# Reading the interface between a minibinder and an integrase

Let's begin with an arginine. It projects from a helix of our target, an integrase from Acidithiobacillus, offering a long stem to lean against and a positively charged tip. A methionine and a glutamate from the third helix of our 93-residue minibinder both rest on it.

Here is the target: MEALTNPVELVRKPRLPQGRDRRLVGDEETRLLDTCQAMNPELASIVVVATETAMRQGEIMGMTWDKVDLKRQTVTLEDTKNGEKRIVPLTTKATQILRDLPRNLDGKVWTYTQEGLRASYIKAVKKAGIEGLTFHDLRHEGTSRFFEKGLGLMQVSAITGHKDMQMLKRYTHLKPEDLVKLLG

And here is the starting binder: GREEKKKILRKVIEAFANGDLEKAKEFAQKLKDVSEEELLMLLEALYDEGDEEFPRYEYIVNEKGISLYELVMAIYEYKDSPEEFLEFLKSAQ

A model of the two together, with the target as the first chain:
């Protein structure tokens, strides 16, 4: 018997960059939504609205029923910080989620405080076994989905409120060779 | 309070984006007793402030090869080892 044990080589997996292109991958969306639903159905609804609208967290949490038009499927955002008024279109899915919510007496769409949402979201991501998915990444996910649906740069800008088009170029995947084909 | 900690976290991000790694280390040490959860909540609060400069700092950090999530988690991971934090920052330049 040898007096020494063989050393166990610890294989350190490379840390993958998160970057601004963090997307929901594999079954992460299902795991996140199931976890959120089990913790608090309102949290699951907020996550869906975030991915469907690409709204900022504060914009979502600031929604009031007098600014939601379920017939036209829109939400009006006013006096965003240093931003202009904009009208956010709602997918059918987001509209149905909002339609099914109870009406609070104070006119707010959500009962969560913003700090409570942040704390609950962080816990939900951890419980779902998801690494490195900030709430802000849901806006990146939603913005990416808009481009995948075929919306153009100006259409997405109008929805998301991005003023600097350079910040949106990352989502377009524009390559000169692809543009040559389009120009024909 | 929370507002002060948020401002300090912003200073870490700004110092790193500007290449002032010693200042990033100094500011990060002021957050050494902040929990992982609170650091992430502070990051979400910074994303939500709505000013136009923060996205540009995020862009610069991303160009250095790390996410803001990774930077914030490094503050927590190396809270007891500021020289290792500095080495992390250097490796991302």
């Amino acid at each position: 018997m040898e007096a020494l044990t063989n050393p166990v080589e610890l294989v350190r997996k490379p840390r993958l960059p998160q970057g601004r292109d963090r997307r929901l991958v594999g079954d992460e969306e299902t795991r996140l939504l199931d976890t959120c639903q089990a913790m608090n159905p309102e949290l699951a609804s907020i996550v869906v609205v975030a991915t469907e609208t690409a709204m900022r967290q504060g914009e979502i949490m600031g929604m009031t029923w007098d600014k939601v038009d379920l017939k036209r499927q829109t939400v009006t955002l006013e006096d965003t910080k240093n931003g202009e008024k904009r009208i956010v279109p709602l997918t059918t899915k987001a509209t149905q989620i909002l339609r099914d919510l109870p009406r609070n007496l104070d006119g707010k769409v959500w009962t969560y405080t913003q700090e409570g949402l942040r704390a609950s979201y962080i816990k939900a991501v951890k419980k779902a076994g998801i690494e490195g998915l900030t709430f802000h990444d849901l806006r990146h996910e939603g913005t990416s989905r808009f481009f995948e649906k075929g919306l153009g740069l100006m259409q997405v800008s109008a929805i998301t409120g991005h003023k600097d088009m350079q910040m949106l170029k990352r989502y377009t995947h524009l390559k000169p060779e692809d543009l040559v084909k389009l120009l024909g | 309070g929370r507002e002060e900690k948020k401002k300090i976290l912003r200073k870490v991000i700004e110092a790193f984006a500007n290449g002032d790694l010693e200042k990033a280390k100094e500011f990060a040490q002021k957050l050494k007793d902040v929990s992982e959860e609170e650091l992430l909540m502070l990051l979400e609060a910074l994303y939500d402030e709505g000013d136009e400069e923060f996205p540009r700092y995020e862009y610069i950090v991303n160009e250095k090869g790390i996410s803001l999530y990774e930077l914030v988690m490094a503050i927590y991971e190396y809270k007891d080892s500021p020289e290792e934090f500095l080495e992390f920052l250097k490796s991302a330049q």

Every structure and binding outcome here is computed, and none is measured. We compare each mutant with the template, meaning the best design so far.

## Helix 5 and helix 3

We start with Y69H. The binder's Tyr69, on helix 5, lies against Gly132 and Thr134 in a target loop. As a result of Y69H, predicted affinity decreases sharply, and we keep the starting design. The mutant cannot be placed reliably on the target, so we have no new contacts to read. Perhaps the smaller, more polar ring covers that loop poorly.

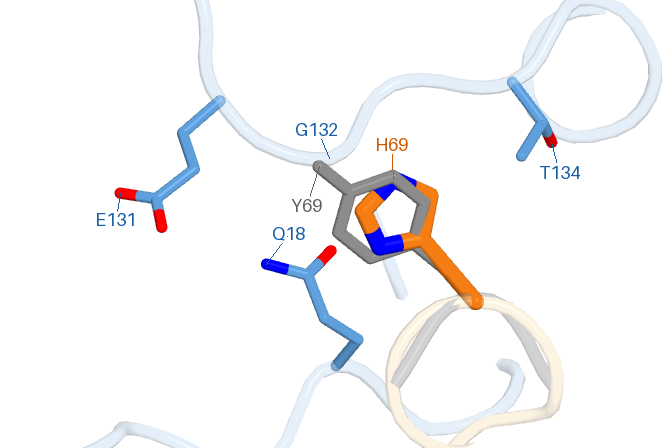
Y69H is laid onto the template's pose near target Gly132 and Thr134, with the old side chain gray, the new one orange and target residues blue. Throughout, dashed lines are the polar contacts of just the one model drawn; some don't hold up in repeat predictions, and the text doesn't count them.

Now take E37R and A45L together, both on helix 3. The binder's Glu37 grazes target Ala119, Ile122 and Lys123, while its Ala45 just reaches target Arg118, our opening arginine. Predicted affinity for this mutant goes down steeply. Arg37 only brushes Ile122, and Leu45 settles against Arg118. The leucine might crowd that site, or Lys123 might repel the new positive charge, but we cannot separate the edits.

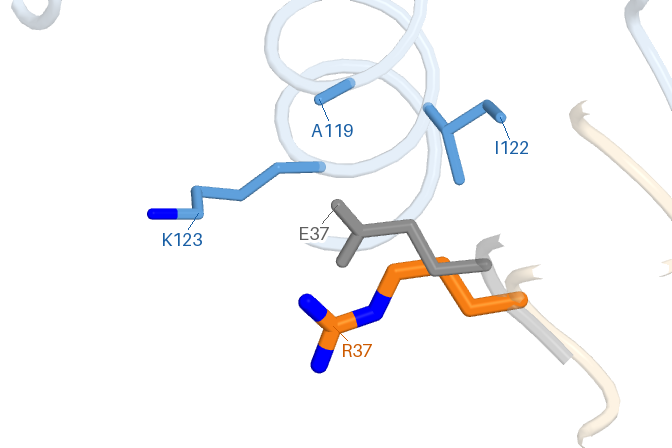
E37R is shown with target Ala119, Ile122 and Lys123.

Next is M41D. The binder's Met41 nestles among Glu115, Arg118, Ala119 and Ile122 on the target helix. If the binder receives M41D, it is expected to bind far less strongly. Asp41 touches Arg118 and forms a salt bridge with it, but the other packing disappears, as does the bridge from binder Arg2 to Glu115. A charge pair apparently cannot replace the coverage of a long nonpolar side chain.

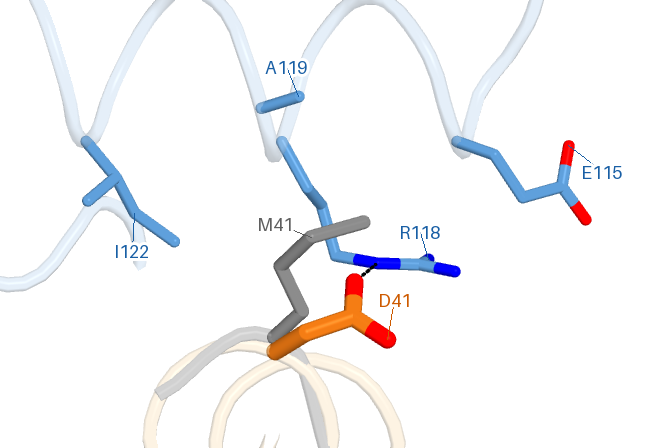
M41D is shown with target Glu115, Arg118, Ala119 and Ile122.

Y69A takes us back to the binder ring resting on target Gly132 and Thr134. With Y69A, modelled affinity falls a long way, so the starting design remains our template. Again, no dependable placement emerges. Taken together, histidine and alanine suggest that this loop favors tyrosine's broad face, which can lie close to the backbone at a glycine.

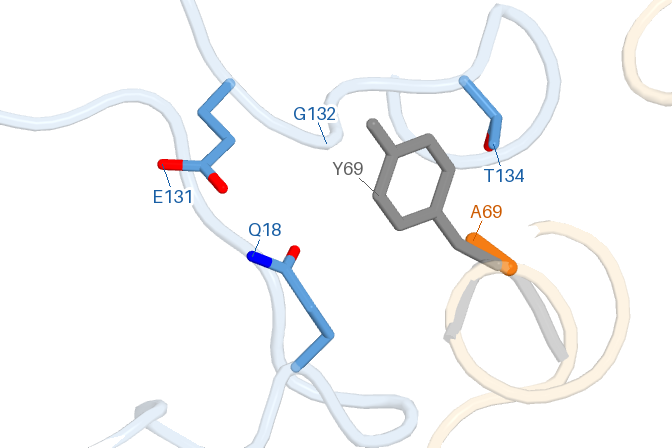
Y69A is laid onto the template's pose near target Gln18, Glu131, Gly132 and Thr134.

## Helices 3 and 4 and the loop between them

On helix 4, P55D replaces a proline in light contact with target Met167. Against this target, the mutant is predicted to be a better binder than the template. Asp55 forms a salt bridge with the target's Arg56, and pairing with that loop's positive charge plausibly explains the gain. We carry P55D forward in the new template.

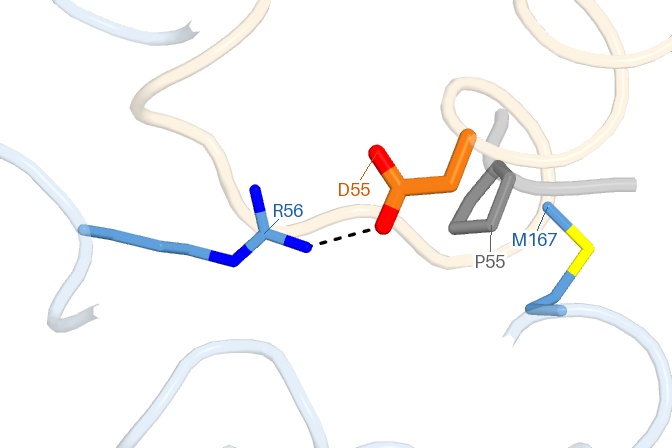
P55D is shown with target Arg56 and Met167.

The next mutant combines E44Y and R56G. The binder's Glu44 fits against target Arg118, Thr134 and Phe135, and hydrogen-bonds to the backbone of Phe135 and His136. The binder's own Arg56 skims target Asp164 and Met167. Looking at this pair, the computed verdict is strongly unfavorable.

Tyr44 extends the packing to target Tyr121 and Ile122 and keeps the Phe135 bond, but loses the one to His136. Binder Tyr47 loses its backbone bond to target Arg56, and binder Asp48 exchanges bonds with target Gly58 and Gln114 for one with Gln57. Binder Glu58 gains a bond to target His140. The bulky ring may disrupt a polar network, though glycine could also loosen helix 4.

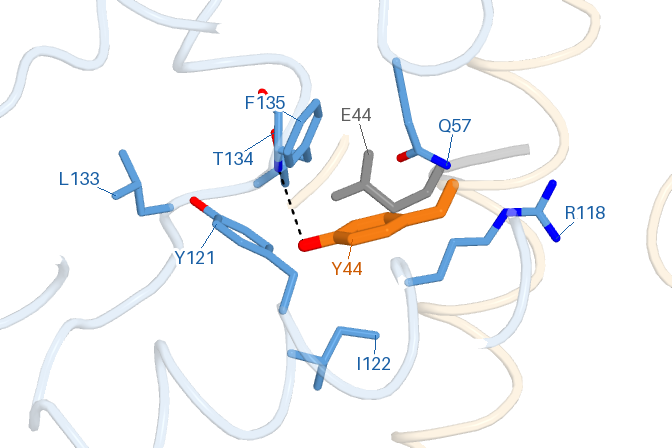
E44Y is shown among target residues including Arg118, Tyr121, Ile122, Thr134 and Phe135.

Now consider E49R with E58L. The binder's Glu49 lightly touches target Lys81, and its Glu58 grazes target His136 and His140. As a result of these edits, predicted affinity decreases greatly. Arg49 still brushes Lys81, while Leu58 just reaches His136. Such faint contacts explain little, although removing acids near lysine and histidines may worsen the polar match.

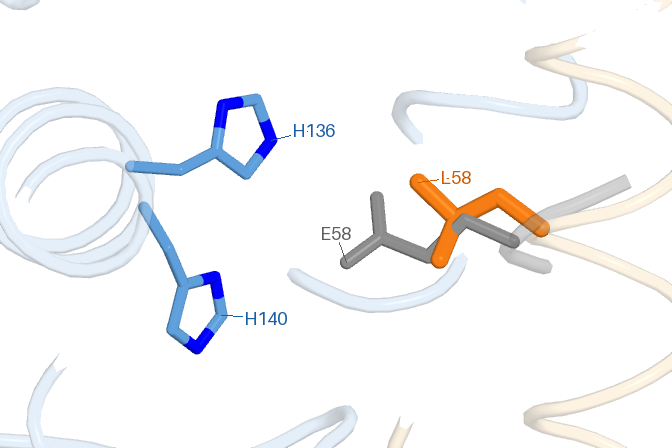
E58L is shown with target His136 and His140.

E49K changes only the glutamate beside target Lys81. Predicted affinity for this mutant stays about the same, and we keep the template. Lys49 finds no lasting partner, and the binder shifts on the target. A positive charge seems tolerable here. That casts suspicion on E58L in the previous pair, but lysine is not arginine, so the question stays open.

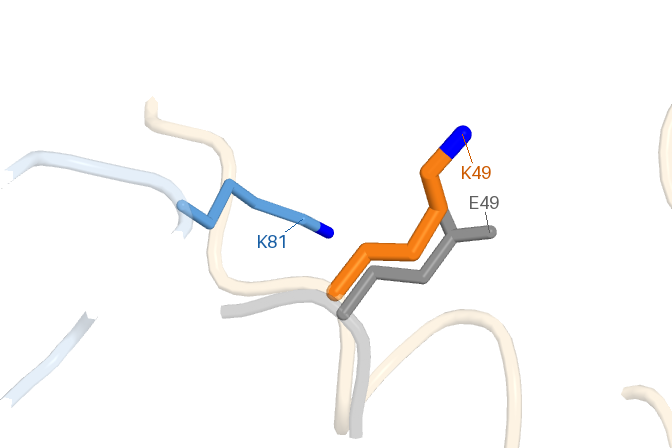
E49K is shown with target Lys81.

G50A adds a methyl group in the connecting loop, where the binder's glycine skirts target Arg56, Lys81 and Asn82. If we make this edit, the binder is expected to bind about as strongly, and the template stands. Ala50 stays in slight contact with Arg56 and Lys81, while elsewhere binder Glu70 comes to rest on target Gln18. There seems to be room for the methyl, with little to gain from it.

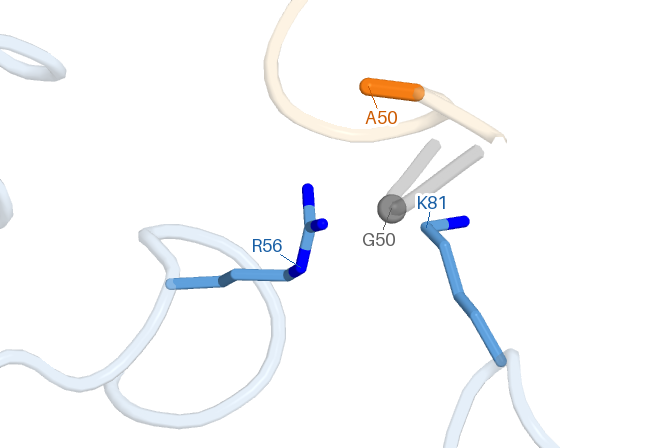
G50A is shown with target Arg56 and Lys81.

Back on helix 3, M41Y replaces the methionine, which in this template leans on target Glu115 and Arg118. With M41Y, the binder's modelled affinity falls. Tyr41 keeps both neighbors and hydrogen-bonds to Arg118, and binder Glu58 gains a bond to target His140. However, binder Arg2 again loses its bridge to Glu115, and binder Asp48 lets go of the target's Gly58 backbone. Flexible methionine may accommodate the surrounding contacts better than either a rigid ring or a short acid.

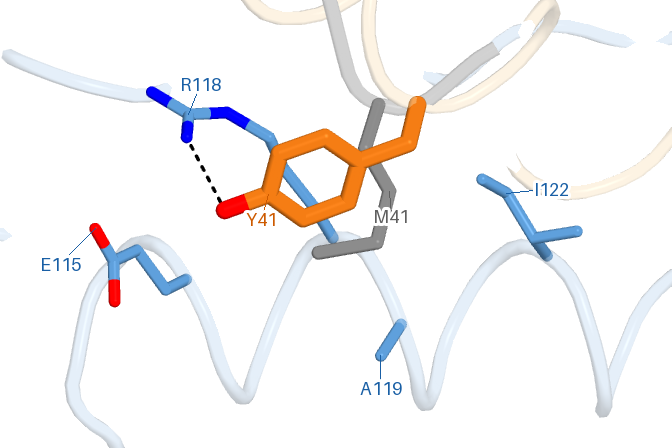
M41Y is shown with target Glu115, Arg118, Ala119 and Ile122.

## Helix 6

F88W enlarges an aromatic binder residue that has no persistent contact with the target. This mutant is predicted to be about as good a binder as the template, which we retain. Trp88 also stays unengaged, probably explaining the result. A bond appears between the backbone of binder Glu49 and target Lys81, without evident benefit.

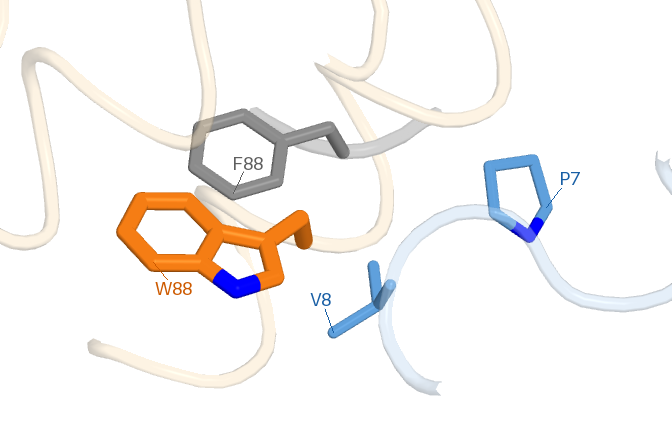
F88W is shown with target Pro7 and Val8.

Along the same helix, S91T replaces a serine that also lacks a regular target partner. Looking at S91T, the computed verdict is neutral, and the edit is left behind. Thr91 makes no stable contact either, so its extra methyl presumably adds nothing to the interface.

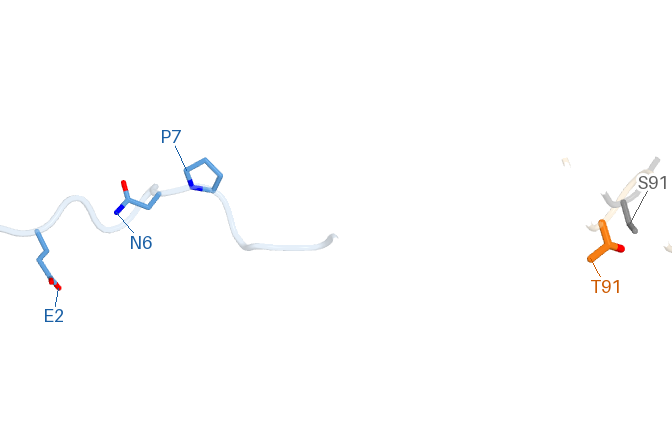
S91T is shown with target Glu2, Asn6 and Pro7.

## Around the target's Lys81 and His136

On helix 4, D51S removes an acid that only just meets target Lys81. As a result of D51S, predicted affinity roughly holds, and the template is unchanged. Ser51 has no sustained contact with the target, suggesting that the original touch contributes little.

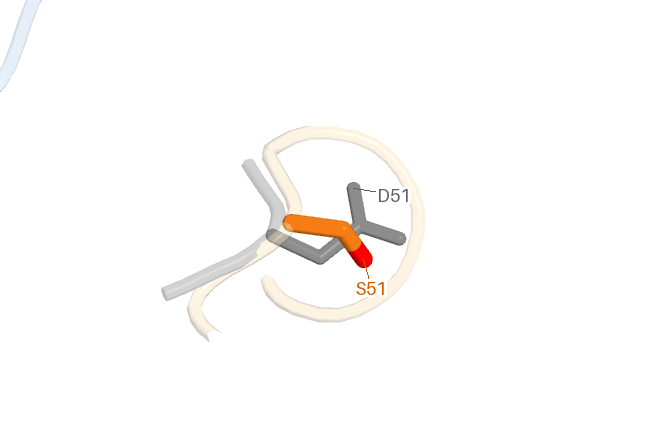
D51S is shown with no target residue close enough to draw.

D51N keeps the shape of that aspartate near target Lys81 while removing its charge. Predicted affinity for this mutant stays essentially level, so again we keep the template. Asn51 finds no consistent partner, and the binder's placement shifts. Both substitutions suggest that the charge here is dispensable.

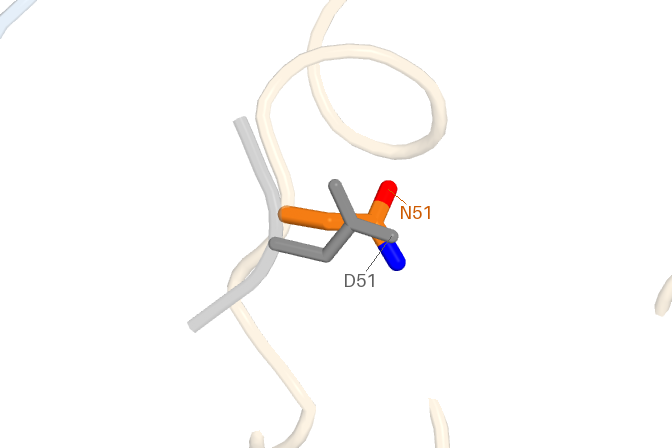
D51N is shown with no target residue within drawing distance.

Now we pair Y47F on helix 3 with E70R on helix 5. The binder's Tyr47 rests against target His136 and bonds through its backbone to target Arg56, while binder Glu70 has no lasting target contact. If the binder takes both edits, it is predicted to bind more strongly, and this mutant becomes the template.

Phe47 preserves both interactions, and Arg70 remains unengaged. Elsewhere, binder Glu58 gains hydrogen bonds to target His136 and His140. Those bonds may contribute, but we cannot tell whether the gain comes from losing the hydroxyl, reversing the charge or both.

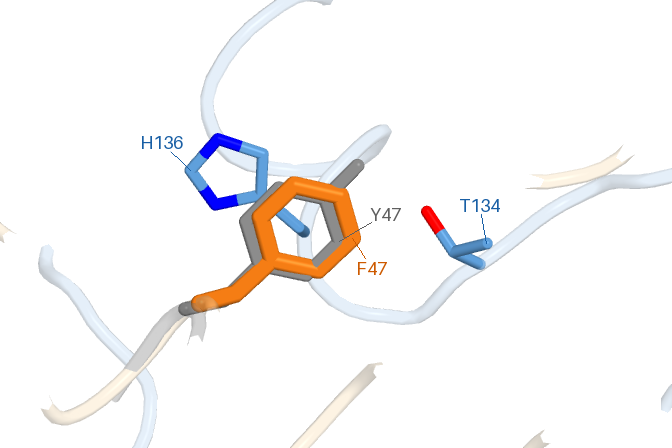
Y47F is shown with target Thr134 and His136.

## The whole interface

Our best design carries Y47F, P55D and E70R. It is predicted to bind better than the start, with a confidently modelled interface.

Here is its sequence: GREEKKKILRKVIEAFANGDLEKAKEFAQKLKDVSEEELLMLLEALFDEGDEEFDRYEYIVNEKGISLYRLVMAIYEYKDSPEEFLEFLKSAQ

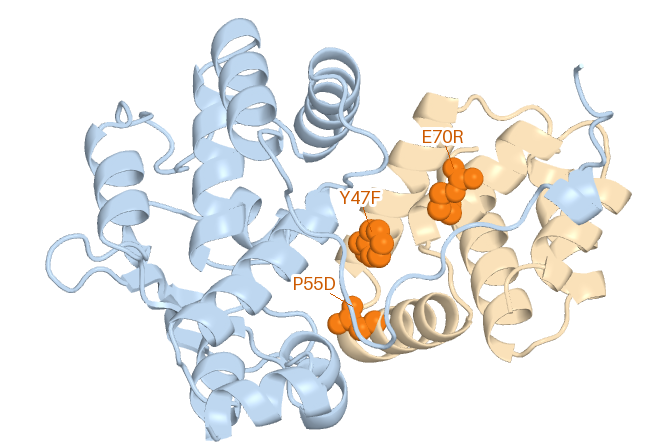
The final complex is shown with the target pale blue, the binder pale orange and side chains that differ from the start as orange spheres.

So what does this target want? Along binder helix 3, the predictions favor a flexible nonpolar methionine at 41, beside Leu40, to cover the target helix bearing Arg118. The favored design also has glutamate at 44 to bond with the target backbone, an aromatic ring at 47 against target His136, and aspartate at 48 to engage target Gly58, Gln114 and Arg118.

Around that core, the predictions favor tyrosine at binder position 69 and aspartate at 55, facing target Arg56. Binder Arg2, Arg56 and Glu58 pair with target Glu115, Asp164 and the histidines respectively, though none is tested alone. Binder positions 49, 50, 51, 88 and 91 tolerate the single edits tried. The predictions argue against shrinking Tyr69, replacing Met41 with aspartate or tyrosine, and adding bulk on helix 3 at the expense of its existing hydrogen bonds.